# Substitutions in a nanobody against a Pseudoalteromonas HPt domain-containing protein

The target was an HPt domain-containing protein from Pseudoalteromonas.

Target sequence: MIDKKVFAQLSYDVGEELALQLLSVYVTESREQIKELAISDSLDAIQYLAHILKSNSSSFGACLLAQKCELIEMTAKHHDIKLCELTPLIEKATTLAEQAFSDAIKLIVSKQANHS

Starting nanobody (both chains numbered sequentially): QVQLVESGGGLVQAGDSLRLSCAASGRTSGLKAAGWFRQALGKEREFVAVISLSDGSTYYTDSVKGRFTISRDNAKNTVYLQMNSLKPEDTAVYYCARSGQLLSIVMGRIDLIDYWGQGTQVTVSS

Predicted complex (target, then binder):
């Protein structure tokens, strides 16, 4: 889900038109990053992808996804962590991402439809 | 490895134009976005312009809209910044950047930029 207060602040800061364009880019790029995260066999790649997803998700108000990505990033840094221990976290992040992307698309469509 | 080389900087007067070039060499597959940042003396490096190498869409910081144009030549693996109506406030070292994420460039996430050029000085006298 997209936190409407966070997105409203972004819209105020950069203008609503640009904020909606950047939200669309966020969905497109983050969908690719979630797919890469899910198939990654490298702890370094997982840390990198989780960090990017956390940062961008926070900026656009996908707060539950941002929290899960922070956990994935921190867990992947642990000395003794194995890739299989990250699998449940990454599966949850995928679910949260799909929910955030669906909400983001609804928001974009609703703002475009408000012309009438 | 990717190497980025800027050229075209210099000293000009207010109102003049300059064209910066950024030639990339090495493996650039997966680098979907190319952009320009600038850093004035005593300031942090800031986003100027970005182009998506996938679909050609462009984004600019507000202070350069209508004056600067980012473009690409895919055959030469080169990205350009046409800078018109230059102002003293545009004085900075200009850096080109390449990233796998367009958002990293447009949101100014310097720590997430995959490759940087060496920088080229642009000085605009009043």
């Amino acid at each position: 889900m997209i936190d409407k207060k966070v997105f409203a602040q972004l819209s105020y800061d950069v203008g609503e038109e640009l904020a909606l364009q950047l939200l669309s880019v966020y969905v497109t790029e983050s969908r690719e990053q979630i797919k890469e995260l899910a198939i990654s066999d490298s702890l370094d790649a997982i840390q990198y992808l989780a960090h990017i997803l956390k940062s961008n998700s926070s900026s656009f108000g996908a707060c539950l996804l941002a929290q899960k990505c922070e956990l994935i990033e921190m867990t992947a840094k642990h000395h003794d962590i194995k890739l299989c221990e990250l699998t449940p976290l990454i599966e949850k992040a995928t679910t949260l991402a799909e929910q955030a992307f669906s909400d983001a698309i609804k928001l974009i469509v609703s703002k475009q439809a408000n012309h009438s | 490895q990717v190497q980025l080389v800027e050229s075209g900087g210099g000293l000009v007067q207010a109102g003049d134009s300059l064209r910066l070039s950024c030639a990339a060499s090495g493996r650039t597959s997966g680098l979907k976005a190319a952009g320009w940042f600038r850093q004035a003396l005593g300031k942090e490096r800031e986003f100027v312009a970005v182009i998506s190498l996938s679909d050609g869409s462009t984004y600019y910081t507000d202070s350069v809209k209508g004056r600067f144009t980012i473009s690409r030549d895919n055959a030469k693996n080169t990205v350009y910044l046409q800078m018109n109506s230059l102002k003293p406030e545009d004085t900075a070292v200009y850096y080109c950047a390449r990233s796998g994420q367009l958002l990293s460039i447009v949101m100014g996430r310097i720590d997430l930029i995959d490759y940087w050029g060496q920088g080229t000085q642009v000085t605009v006298s009043s």

All structures and binding outcomes here were predicted, with no measurements behind them.

## Candidate 1: L102F/L103I

In the binder's CDR3, Leu102 rested on target Val25, while Leu103 sat against target Val25, Tyr26, Asn56 and Phe60. The L102F/L103I variant was predicted to bind worse than the starting design, which remained the parent sequence.

Both positions kept their backbone hydrogen bonds to target Glu29. Ile103 reached target Leu22 but left Tyr26, and binder Arg109 lost target Ser55 and Asn56. The altered shapes may have nudged the rest of the loop.

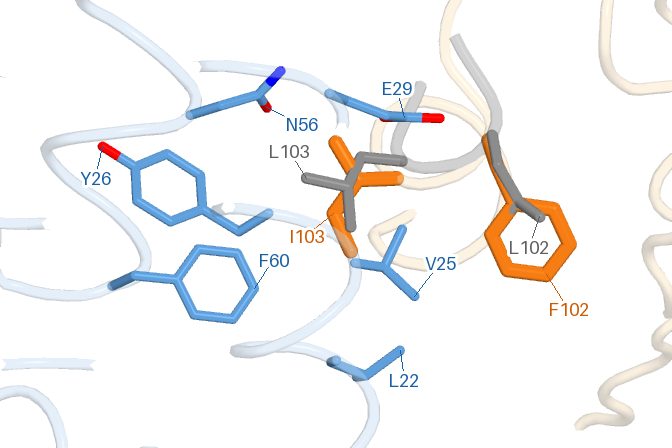
L102F/L103I near target Leu22, Val25, Tyr26 and Phe60, with old side chains gray, new ones orange and target residues blue. Throughout, dashed lines are the polar contacts of just the one model drawn; some don't hold up in repeat predictions, and the text doesn't count them.

## Candidate 2: L103Q/R109E

Binder Leu103 occupied a largely hydrophobic patch, and Arg109 hydrogen-bonded to target Ser55, Asn56 and Ser59. The computed effect of L103Q/R109E was a far looser hold.

No reliable pose emerged. Burying a polar amide and reversing a charge could each have been costly.

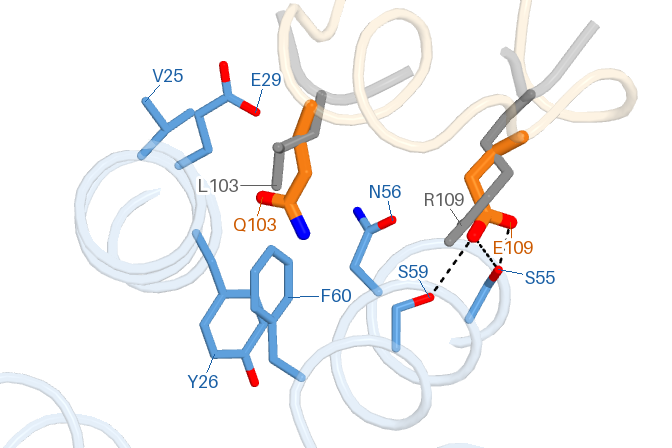
L103Q/R109E with target Val25, Tyr26, Ser55, Asn56 and Ser59.

## Candidate 3: Y59F/L102A/D114T

Binder Tyr59, in CDR2, touched target Leu18, Leu102 touched target Val25, and Asp114 hydrogen-bonded to target Tyr48. For Y59F/L102A/D114T, binding was expected to be far weaker than the parent's.

The binder could not be placed with confidence, so contacts offered no explanation, although every substitution removed some packing surface or hydrogen-bonding capacity.

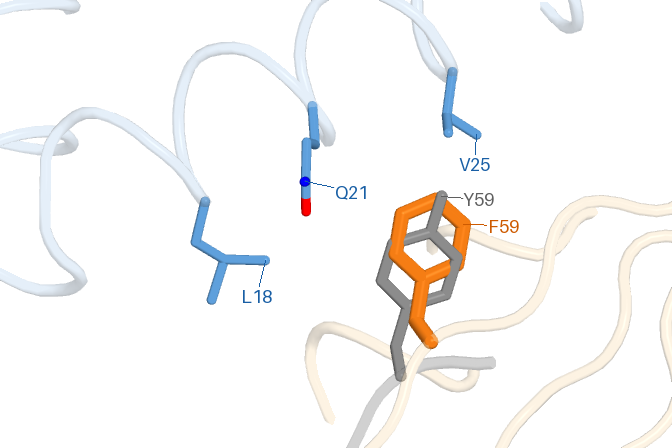
Y59F beside target Leu18, Gln21 and Val25.

## Candidate 4: Q101R/L103R

Binder Gln101 hydrogen-bonded to target Tyr48 and leaned on Ile52, while Leu103 met the target's Tyr26 and Phe60 rings. Once Q101R/L103R was made, the modelled grip was far looser than the parent's.

The binding geometry was uncertain. Despite the nearby target Glu29, a charge at binder position 103 probably suited the nonpolar surroundings poorly.

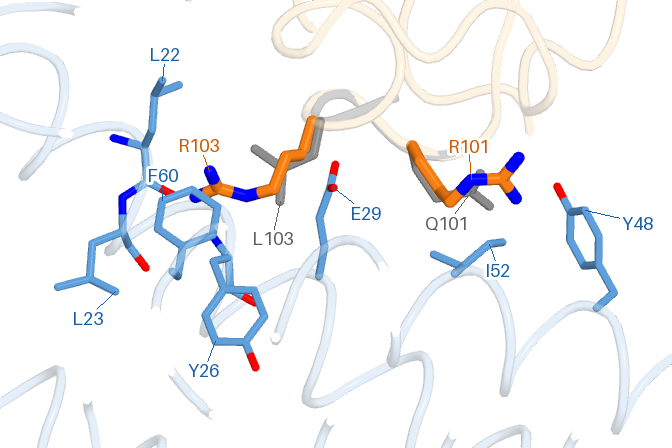
Q101R/L103R laid onto the parent's pose, with target Tyr26, Glu29, Tyr48, Ile52 and Phe60.

## Candidate 5: L103F/R109S

These substitutions replaced the leucine beside target Phe60 and the arginine bonded to target Ser55, Asn56 and Ser59. With L103F/R109S, predicted binding came out far weaker than for the parent.

There was no trustworthy complex to inspect. The ring may have been too bulky, or the serine too short to reach its partners.

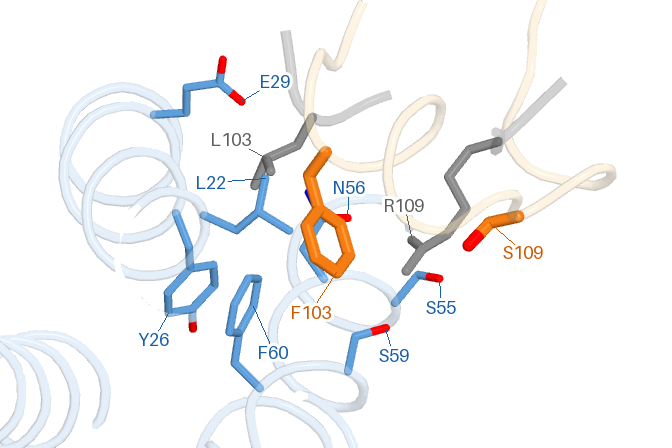
L103F/R109S among target Tyr26, Ser55, Asn56, Ser59 and Phe60.

## Candidate 6: Q101F/L102V

Binder Gln101 contacted target Tyr48 and Ile52, and Leu102 lay on target Val25. The Q101F/L102V variant was predicted to bind better, and became the parent sequence.

Phe101 gave up the hydrogen bond but spread across target Glu29, Gln33 and Ile52. Val102 preserved the leucine's contacts. Broader packing by the ring seemed the likely gain, though neither substitution was tested alone.

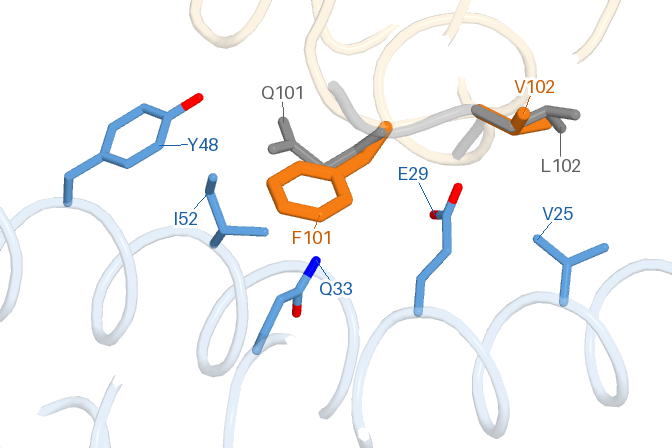
Q101F/L102V with target Val25, Glu29, Gln33, Tyr48 and Ile52.

## Candidate 7: D55S/S104A/R109Y

Binder Asp55 and Ser104 had no lasting target contacts, whereas Arg109 bonded to the target's Ser55 backbone, Asn56 and Ser59. The change to D55S/S104A/R109Y loosened the predicted hold.

Tyr109 kept those partners, Ser55 and Ala104 of the binder stayed unengaged, and Phe101 added target Tyr48. The contacts did not explain the decline.

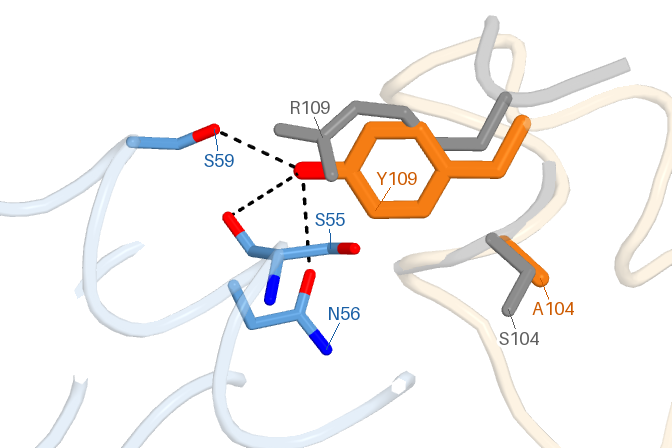
S104A/R109Y near target Ser55, Asn56 and Ser59.

## Candidate 8: D55S/V106A

Binder Val106 pressed against target Leu22, while Asp55 had no regular partner. For D55S/V106A, expected binding was stronger than the parent's, and both substitutions were carried forward.

Ala106 still touched target Leu22. Binder Tyr59 gained target Gln21, and framework Lys65 formed a salt bridge with target Glu17. The smaller side chain perhaps let that target helix settle closer, although removing the aspartate's charge could also have helped.

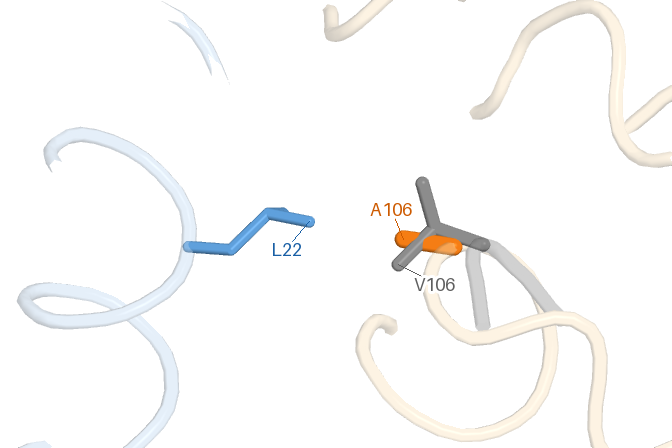
V106A beside target Leu22.

## Candidate 9: F101T/R109N/L112Y

Binder Phe101 covered target Glu29, Gln33 and Ile52, Leu112 also touched that isoleucine, and Arg109 bonded to target Ser55 and Ser59. Once F101T/R109N/L112Y was made, the binder was predicted to grip far more loosely.

Thr101 retained only target Glu29, Asn109 merely grazed the surface, and Tyr112 turned to target His51 and Ser55. Binder Lys32 lost its salt bridge to target Glu32. Uncovering target Ile52 plausibly contributed.

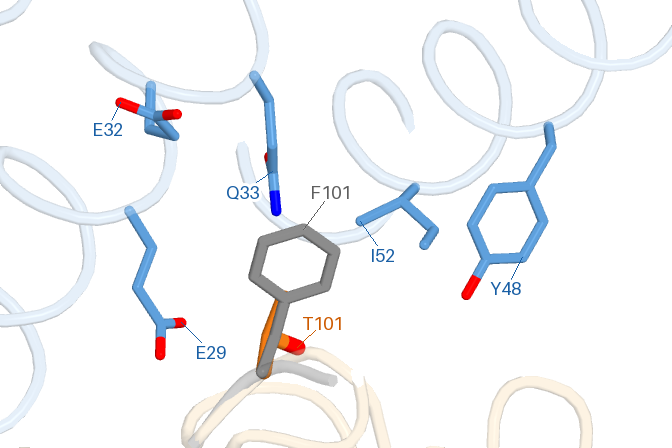
F101T with target Glu29, Glu32, Gln33 and Ile52.

## Candidate 10: S99A/S104A/R109Q

Binder Ser99 and Ser104 made no consistent target contact, and Arg109 bonded to the target's Ser55 backbone and Ser59. With S99A/S104A/R109Q, computed binding came out stronger, making this the parent sequence.

Gln109 hydrogen-bonded to target Asn56 instead, neither alanine engaged the target, and Phe101 lost target Gln33. These contacts gave no clear reason for the gain. A neutral amide may have been cheaper to desolvate than arginine, or the alanines may have favored the bound loop shape.

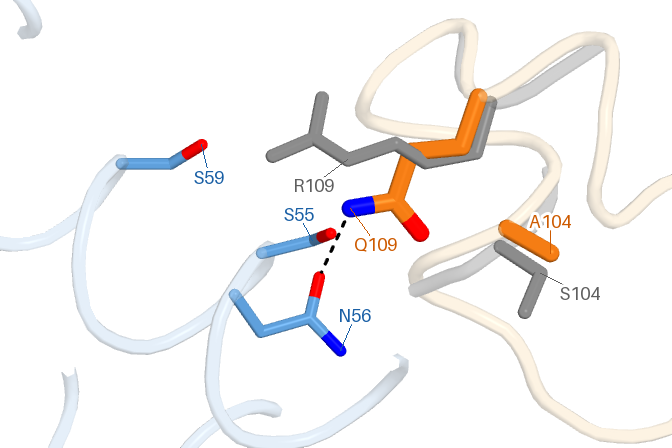
S104A/R109Q near target Ser55, Asn56 and Ser59.

## Candidate 11: F101P/L103I

Binder Phe101 lay on target Glu29 and Ile52, and Leu103 nestled among target Leu22, Val25, Tyr26, Asn56 and Phe60. The F101P/L103I variant was predicted to bind far worse.

Ile103 kept those neighbors, but Pro101 held only target Ile52. The binder's Lys65 salt bridge disappeared, and Gln109 switched from target Asn56 to Ser59. Proline's constrained backbone and isoleucine's branching might have distorted the loop.

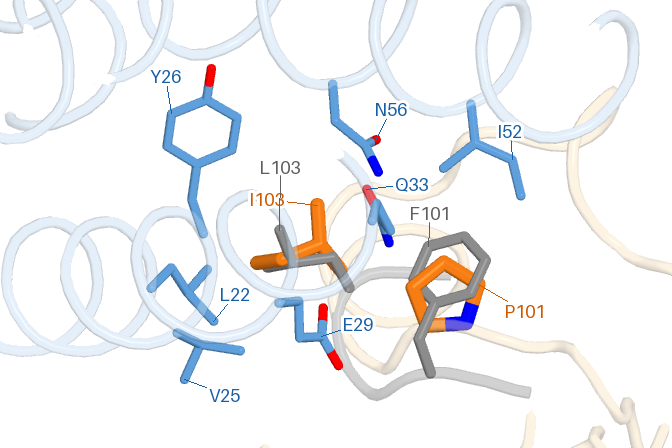
F101P/L103I with target Leu22, Val25, Tyr26, Glu29 and Ile52.

## Candidate 12: F101Q/L103T/L112K

Binder Phe101 and Leu112 shared target Ile52, while Leu103 filled the hydrophobic patch and bonded through its backbone to target Glu29. The modelled effect of F101Q/L103T/L112K was a far looser hold.

The binder shifted and formed new hydrogen bonds, including Gln101 to target Gln33, Thr103 to target Asn56 and Lys112 to target Ser55. It lost position 103's backbone bond and the Lys65 salt bridge. The new polar contacts apparently could not repay the loss of those interactions and of hydrophobic bulk.

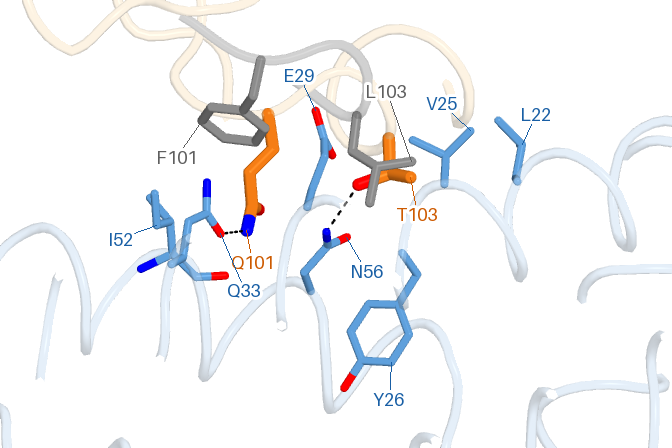
F101Q/L103T among target Tyr26, Glu29, Gln33, Ile52 and Asn56.

## Candidate 13: Y59R/F101L

Binder Tyr59 spanned target Gln21, Leu22 and Val25, and Phe101 met target Glu29 and Ile52. For Y59R/F101L, binding was expected to be far weaker than the parent's.

Arg59 kept only target Gln21, whereas Leu101 retained the phenylalanine's partners. Losing tyrosine's cover over nonpolar residues was a likely cost, though the smaller leucine may have mattered too.

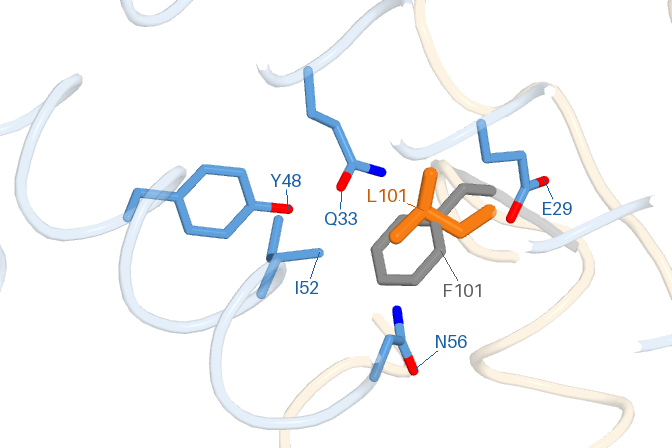
F101L with target Glu29, Gln33, Tyr48 and Ile52.

## Candidate 14: L103R/A106L

Binder Leu103 and Ala106 both touched target Leu22, with the leucine extending to target Tyr26 and Phe60. Once L103R/A106L was made, the computed grip was far looser.

No dependable pose was found. A buried charge, crowding around target Leu22, or both could have been responsible.

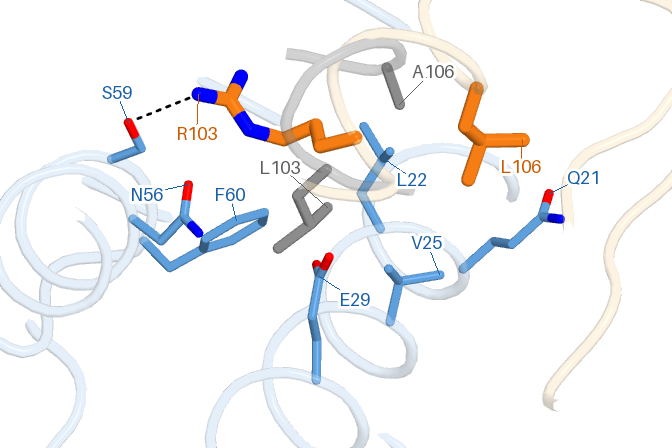
L103R/A106L near target Gln21, Leu22, Val25 and Phe60.

## Candidate 15: Y59W/L103H

Binder Tyr59 and Leu103 both contacted target Leu22 and Val25, among other neighbors. With Y59W/L103H, predicted binding came out far weaker than for the parent.

The pose moved. Trp59 hydrogen-bonded to target Gln21 but left Leu22, and His103 bonded to target Asn56 but left Val25, Tyr26 and Glu29. Binder Met107 lost target Phe60, and the Lys65 salt bridge broke. Hydrogen bonds again seemed a poor trade for snug packing.

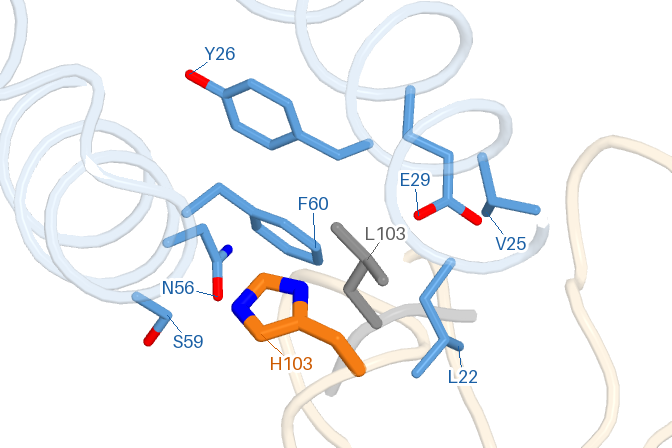
L103H among target Leu22, Val25, Tyr26, Asn56 and Phe60.

## The final sequence and what the target wanted

The best design was candidate 10, carrying D55S/S99A/Q101F/L102V/S104A/V106A/R109Q. It was predicted to bind far better than the start, with a confidently modelled interface.

Final sequence: QVQLVESGGGLVQAGDSLRLSCAASGRTSGLKAAGWFRQALGKEREFVAVISLSSGSTYYTDSVKGRFTISRDNAKNTVYLQMNSLKPEDTAVYYCARAGFVLAIAMGQIDLIDYWGQGTQVTVSS

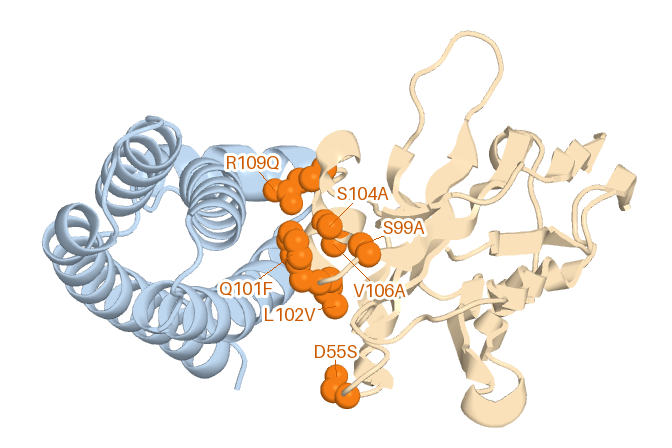
The final complex, with the target pale blue, the binder pale orange and side chains differing from the start as orange spheres.

The predictions favored a largely hydrophobic CDR3 laid against the target's helices. At its center, Leu103 fitted among target Leu22, Val25, Tyr26, Asn56 and Phe60, while the backbone at binder positions 102 and 103 bonded to target Glu29. Phe101 and Leu112 covered target Ile52, Val102 met target Val25, a small Ala106 sat on target Leu22, and Met107 reached target Leu10 and Phe60.

Around that core, the favored design placed the Tyr59 ring over target Gln21, Leu22 and Val25, positively charged Lys65 by target Glu17, and neutral, polar Gln109 at target Asn56.

The predictions argued against replacing Leu103, even with isoleucine or phenylalanine, against giving up Tyr59 or Phe101, and against trading nonpolar packing for charges or extra hydrogen bonds. Because substitutions always came in groups, these preferences for individual positions remained inferences.